The target is a TNase-like domain-containing protein from Azospirillum.

Target sequence: MSRRMNLPSAALRGFHLIALAAMMMPLAGHATLAAEISVIAGDRIEVEGRDIHLWGVRAPEADALCYGNGQGEPCARVSHRLLEALIGKDEVICIVKDSGPDKPVSAQCSVDGADLGNLMITSGWATDDRAESAGFYELQEQAARTERVGMWKYR

Starting minibinder sequence: MDFEFLFTKKSRIKFFIFLVIEAFRDADLYYYKDANEEEIDKHIKRMWNEFKKGSVSFFKELFAKFSSAEEFLEFVKEKIKQLL

Predicted starting complex, target first:
Amino acid sequence: MSRRMNLPSAALRGFHLIALAAMMMPLAGHATLAAEISVIAGDRIEVEGRDIHLWGVRAPEADALCYGNGQGEPCARVSHRLLEALIGKDEVICIVKDSGPDKPVSAQCSVDGADLGNLMITSGWATDDRAESAGFYELQEQAARTERVGMWKYR
Amino acid sequence: MDFEFLFTKKSRIKFFIFLVIEAFRDADLYYYKDANEEEIDKHIKRMWNEFKKGSVSFFKELFAKFSSAEEFLEFVKEKIKQLL
Repeated sequence: MSRRMNLPSAALRGFHLIALAAMMMPLAGHATLAAEISVIAGDRIEVEGRDIHLWGVRAPEADALCYGNGQGEPCARVSHRLLEALIGKDEVICIVKDSGPDKPVSAQCSVDGADLGNLMITSGWATDDRAESAGFYELQEQAARTERVGMWKYR
Repeated sequence: MDFEFLFTKKSRIKFFIFLVIEAFRDADLYYYKDANEEEIDKHIKRMWNEFKKGSVSFFKELFAKFSSAEEFLEFVKEKIKQLL
């Protein structure tokens, strides 16, 4: 499985082309599904141009390494991919917790009724931002640490 | 630790797919730098056996998308190819 180092990333699109051809689906109406959501990091998303920090959630440090027994990729990149996977193409519902004129909106966000902060921290791919949350996710973080899941496998 | 109570059925399926893909990313960076195809296939079979042995109800929706272990292994291999 050394194919990752030798294959172009463009192969990622093959699935969608086959499905579209087989179904002959019209694409014209689908632009209205773009509540445009971009995942920026494991603790930040952009919704219709608005930068939203996941309230109480802190992504892994930029210099923390995961995978490959400490020779792998940044844990922050894995955290980013998890948040992308959890959101997928589903609607994100956010409740604003804090905002101001010169700072990102801080919000608790959910998909399919699941709190993204709970999912990110319980999985071990984010930590409780205690200064912001006053320990709201403390038990989830402690459980992830104790079980050595996610980034805690490498600590 | 059992994270199941914090996940909805849909989010559990998303998380399981993520774990499968990330296990192959980790294997490429750690175990498969010099691995041959046989070693990779053994890893995929081990994951399938652990998956089958685990909570079937937890992954019921994922299993419903695949009619056989072979179809599942093909899906995983295609996902890995797309990530490389």

All structures and binding effects described here are computational predictions, not measurements.

## Design 1: E22L

E22L is predicted to impair binding. In the starting design, the first reference, E22 of binder helix 1 lies against target Y67, hydrogen-bonds to it and forms a salt bridge with target R81. Leucine can make neither polar interaction, which probably outweighs removing a negative charge near target E73. The variant has no reliable docked position.

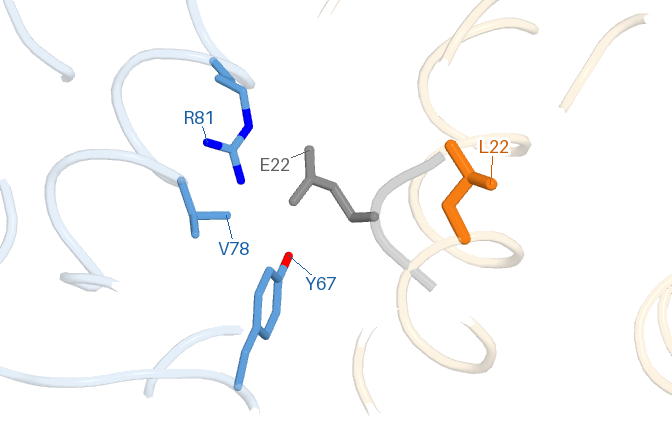
E22L laid onto the reference pose near target Y67, V78 and R81, with the old side chain gray, the new one orange and target residues blue. Here and below, any dashes link polar atoms that lie close in one sampled model; the description keeps to bonds found in a majority of the models.

## Design 2: V56I/F59L

Together, V56I and F59L are predicted to improve binding. Neither binder position had a stable target contact, but the longer I56 reaches target V149. The binder shifts: its F3 moves from target T122 to L139 and Q140, its F7 replaces L6 against T122, and its D26 loses a salt bridge to target K153. Better nonpolar contact may explain the gain, though neither substitution can be credited alone. This design becomes the reference.

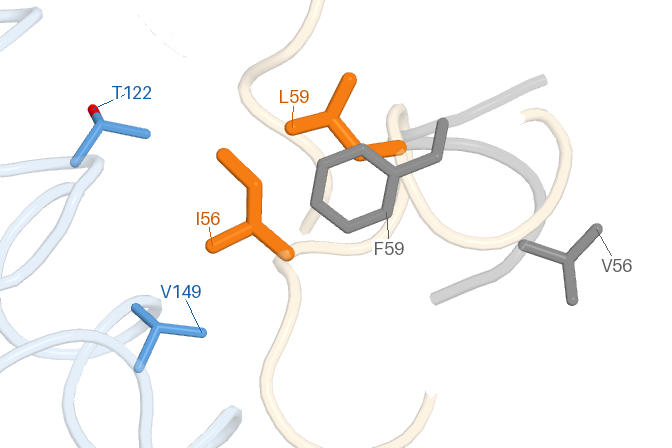
V56I/F59L near target T122 and V149, with the old binder laid onto the new pose.

## Design 3: E22G

E22G is predicted to impair binding severely, and no dependable complex emerges. Glycine removes the side chain that engaged target Y67 and R81, and it also tends to destabilize helices.

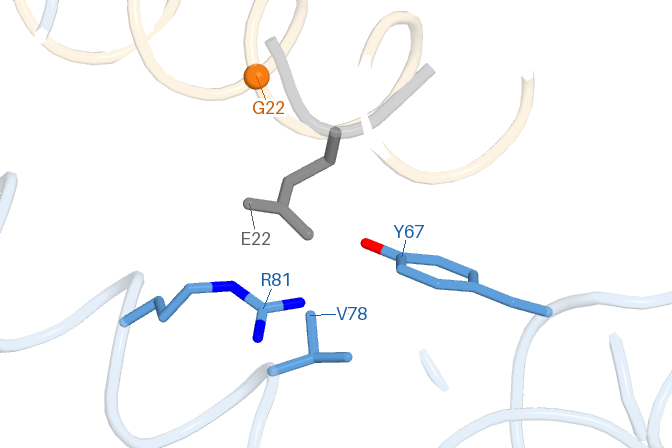
E22G laid onto the reference pose beside target Y67, V78 and R81.

## Design 4: F18L

With F18L, binding is predicted to be greatly impaired. The binder's F18 ring rests against R81, L82 and A85 on a target helix. Leucine is also hydrophobic, yet the docking becomes uncertain, suggesting that this patch needs the breadth of the ring.

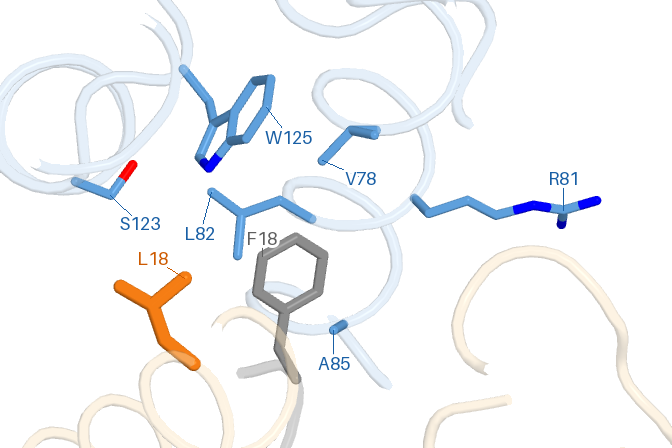
F18L among target V78, R81, L82, A85, S123 and W125.

## Design 5: E22M/L83Q

The pair E22M/L83Q is predicted to impair binding sharply. Methionine approximates glutamate's reach but lacks the charge to pair with target R81, while binder L83 had no lasting target contact. The failure to dock convincingly fits the earlier losses at position 22, although L83Q may contribute.

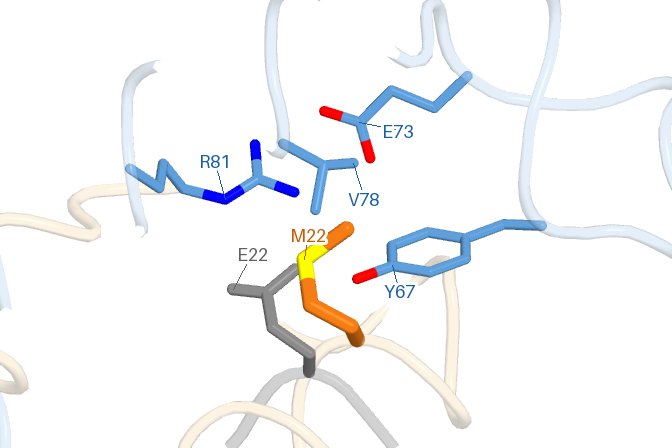
E22M laid onto the reference pose near target Y67, E73, V78 and R81.

## Design 6: E22D

Binding is predicted to be strongly impaired by E22D. Aspartate keeps the negative charge but is one methylene shorter, and the binder finds no reliable placement. Engaging both Y67 and R81 on the target apparently takes glutamate's length as well as its charge.

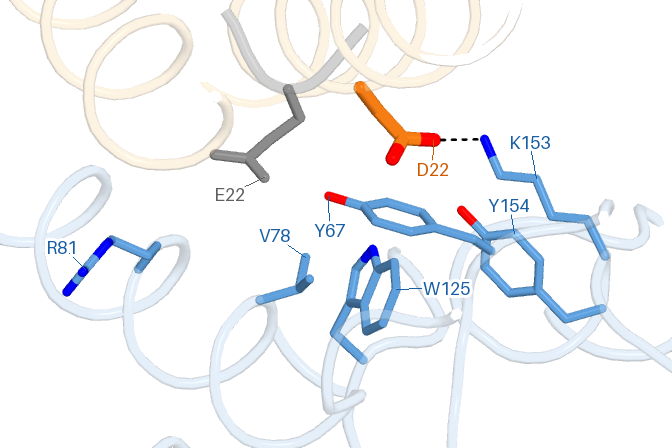
E22D with nearby target residues including Y67, V78 and R81.

## Design 7: F15T

F15T is predicted to impair binding substantially. Binder F15, about a turn from F18, covers target L82 and S123. Threonine is small, polar and less suited to a helix, so it probably leaves this surface uncovered. The modelled complex is no longer trustworthy.

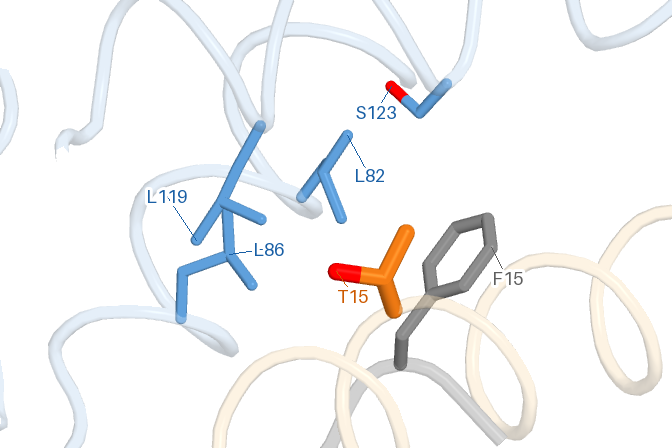
F15T facing target L82, L86, L119 and S123.

## Design 8: F3S

The substitution F3S is predicted to impair binding. From the binder's N-terminal loop, F3 lies across target L139, Q140 and A143, whereas serine only grazes target T122. Binder L6 regains T122, but T8 loses close contact with target D112, and D26 loses its hydrogen bond to the target G68 backbone. The ring seems to anchor this end of the binder.

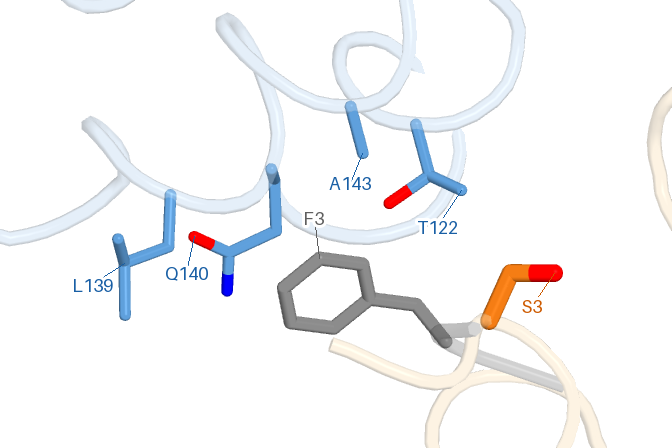
F3S near target T122, L139, Q140 and A143.

## Design 9: S11N

For S11N, the prediction is impaired binding. Binder S11 only brushes target L86, A114 and L119, while asparagine adds a hydrogen bond to the target V111 backbone. Binder F18 and E22 also gain target V78, but K14 loses its bond to the target I87 backbone and F3 leaves target L139. The larger side chain may disturb the fit by more than its new bond repays.

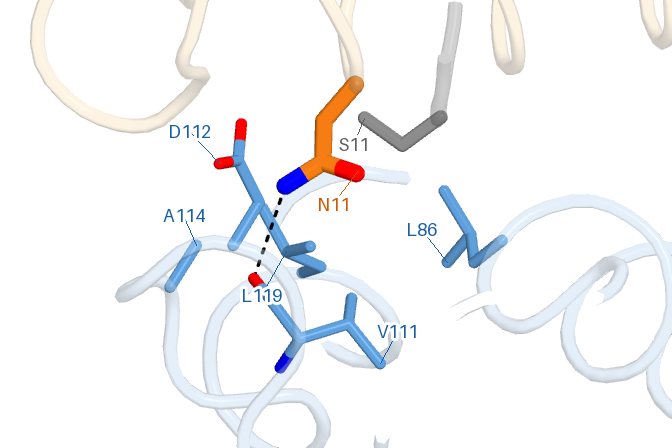
S11N among target L86, V111, D112, A114 and L119.

## Design 10: D26G/I40L

D26G/I40L is predicted to impair binding markedly. Binder D26 sits against target Y67 and hydrogen-bonds to the G68 backbone, whereas binder I40 has no persistent target contact. Losing the aspartate plausibly explains the uncertain docking, but the two effects cannot be separated.

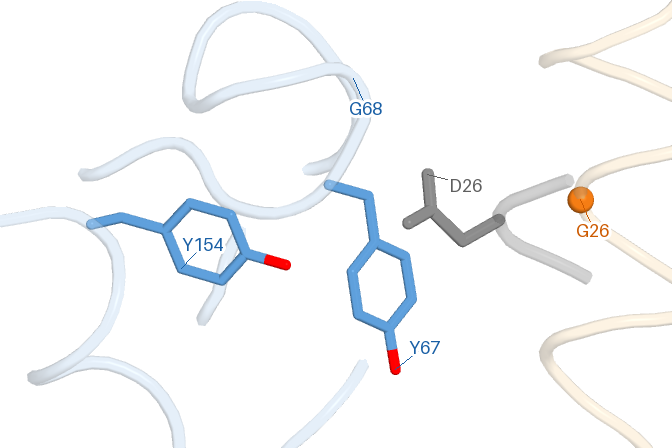
D26G laid onto the reference pose beside target Y67, G68 and Y154.

## Design 11: D28N

D28N is predicted to improve binding. It removes a negative charge from binder helix 1, but neither side chain keeps contact with the target, so the contacts do not explain the gain. D28N joins V56I/F59L in the reference.

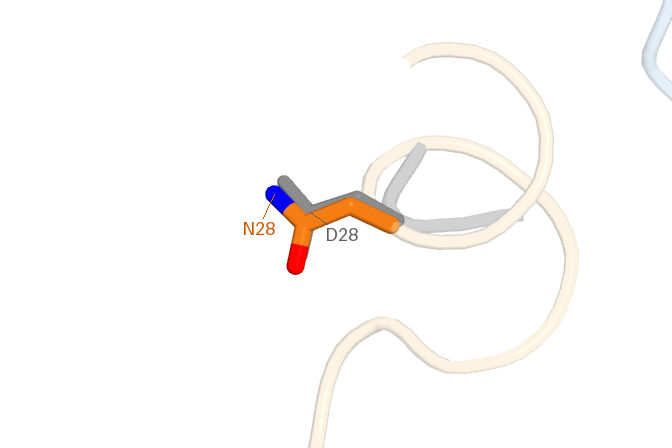
D28N, with no target residue close enough to be drawn.

## Design 12: S68D

S68D is predicted to improve binding greatly. This binder loop position stays off the target before and after, yet the binder settles differently: its L29 gains target G72 and E73, and its Y30 gains target N69. The benefit is probably indirect, through a closer fit of helix 1 to this target loop. The reference now includes S68D.

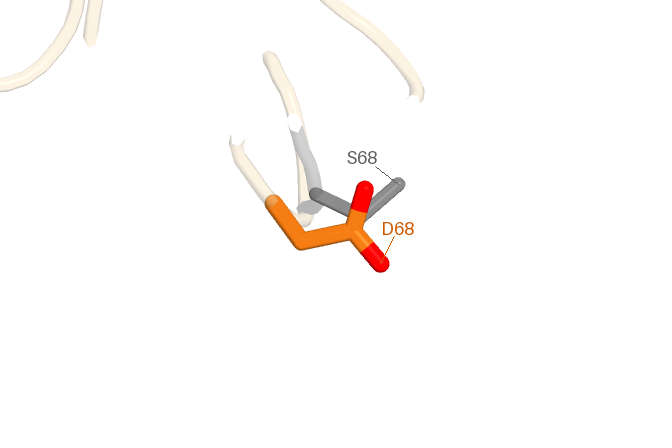
S68D with the old binder laid onto the new pose and no target residue close enough to be drawn.

## Design 13: T8P

T8P is predicted to impair binding heavily. In the binder's N-terminal loop, T8 touches target D112 and A114 and hydrogen-bonds to D112. Proline, which has no hydrogen-bond donor and constrains the backbone, retains only A114. Binder F3 also leaves target L139 and Q140, and L29 leaves target Y67, suggesting that T8 helps position more than its own loop.

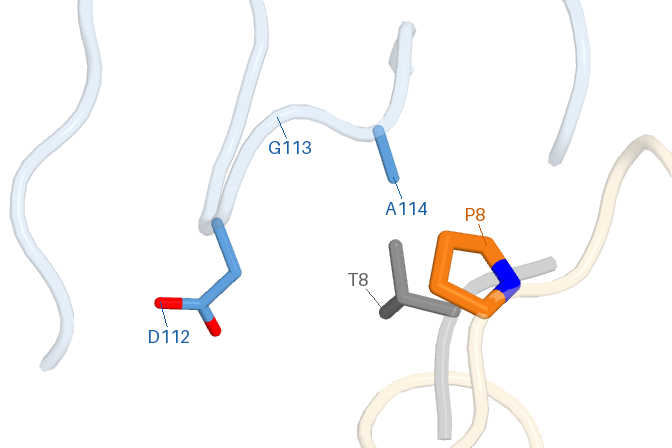
T8P beside target D112, G113 and A114.

## Design 14: D26E

Binding is predicted to be severely impaired by D26E. Glutamate still touches target Y67 but lacks aspartate's hydrogen bond to the G68 backbone. As the binder shifts, its Y30 gains Y67 and its L29 loses target G72 and E73. The extra methylene may keep helix 1 from seating properly against this loop.

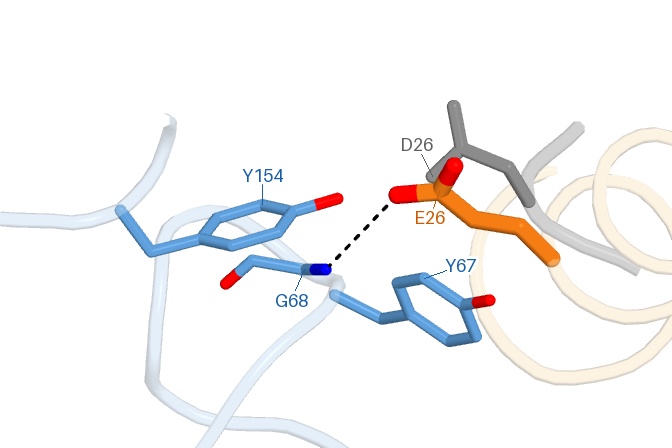
D26E near target Y67, G68 and Y154, with the old binder laid onto the new pose.

## Design 15: E4N/D26E

Combining E4N with D26E is predicted to impair binding greatly. Binder position 4 has no stable target contact in either form. Here E26 keeps both the contact with target Y67 and the G68 bond, yet binder L29 loses target Y67, G72 and E73, while Y30 takes up Y67 and G72. Both D26E designs displace L29, so poor fit is a likelier explanation than one missing hydrogen bond.

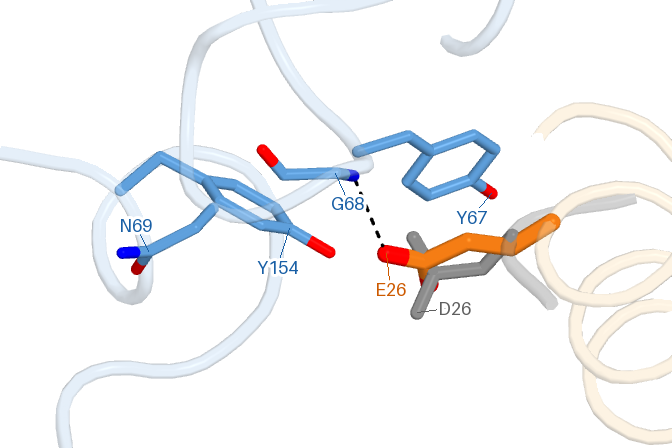
D26E beside target Y67, G68, N69 and Y154.

## Design 16: R25Y

R25Y is predicted to impair binding strongly. Binder R25 lies along target Y67 and R81, despite sharing R81's positive charge. Tyrosine removes that repulsion but hardly reaches R81 and loses Y67. The binder moves, and its T8, F18 and L29 lose close contact with target D112, A85 and G72, respectively. Arginine's long, flexible chain appears to be worth its electrostatic cost.

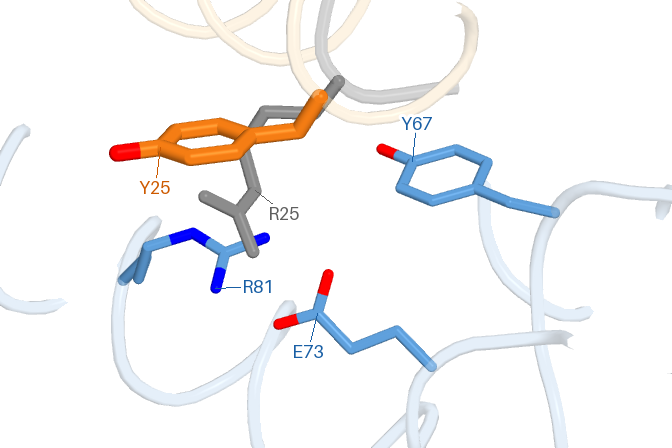
R25Y near target Y67, E73 and R81.

## Design 17: T8P/L19Y

T8P/L19Y is predicted to impair binding by a wide margin. Binder L19 had no lasting target contact, and tyrosine adds a hydrogen bond to target W125. In the shifted complex, binder K10 and K14 also form salt bridges with target D112. However, P8 again lacks the D112 bond, binder L29 loses target Y67 and G72, and Y30 loses target N69. The additions evidently do not offset T8P, and the effect of L19Y alone remains unknown.

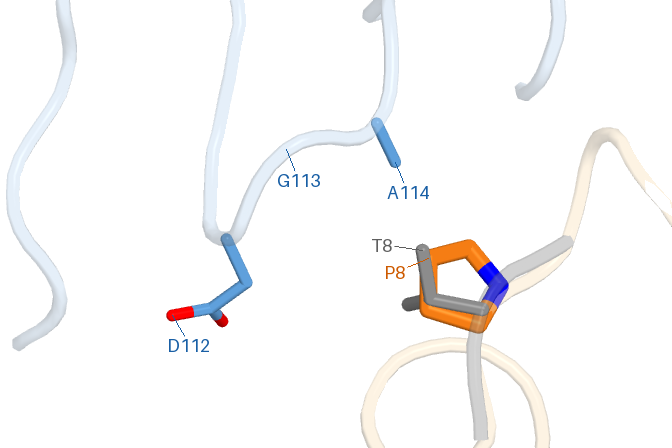
T8P next to target D112, G113 and A114.

## The final design and what the target favors

The best is design 12, which carries D28N/V56I/F59L/S68D and is predicted to bind far better than the start, with a confidently modelled interface.

Final sequence: MDFEFLFTKKSRIKFFIFLVIEAFRDANLYYYKDANEEEIDKHIKRMWNEFKKGSISFLKELFAKFSDAEEFLEFVKEKIKQLL

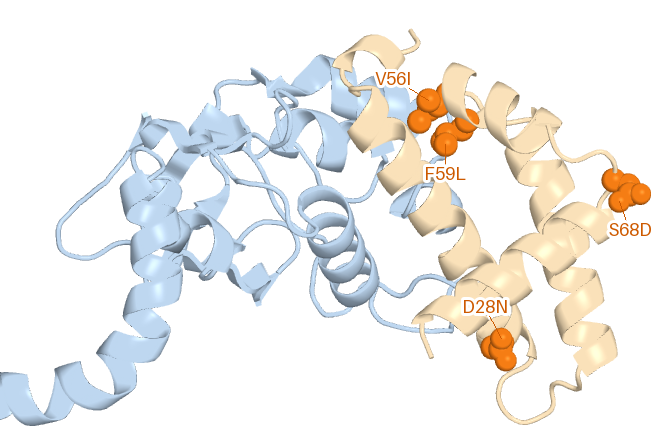
The final complex, with the target pale blue, the binder pale orange and side chains that differ from the start as orange spheres.

The predictions favor large aromatic side chains at three binder positions: F15 and F18 around target L82, and F3 against target L139, Q140 and A143. Around target Y67, they favor precise lengths: glutamate at 22 to reach Y67 and R81, arginine at 25 alongside them, and aspartate at 26 by the G68 backbone. Binder L29 and Y30 extend this contact along the target loop.

Near the binder's N-terminus, the predictions favor a hydrogen-bonding threonine at 8 for target D112 and a small residue at 11. Binder K10 and K14 pair with target D90, though neither was varied.

The changes to avoid are shrinking the phenylalanines, altering the length of either acid, making position 22 nonpolar, and placing proline at 8 or tyrosine at 25. The predicted gains all come from positions with no stable target contact at the start, which favors preserving these anchors while varying the residues around them.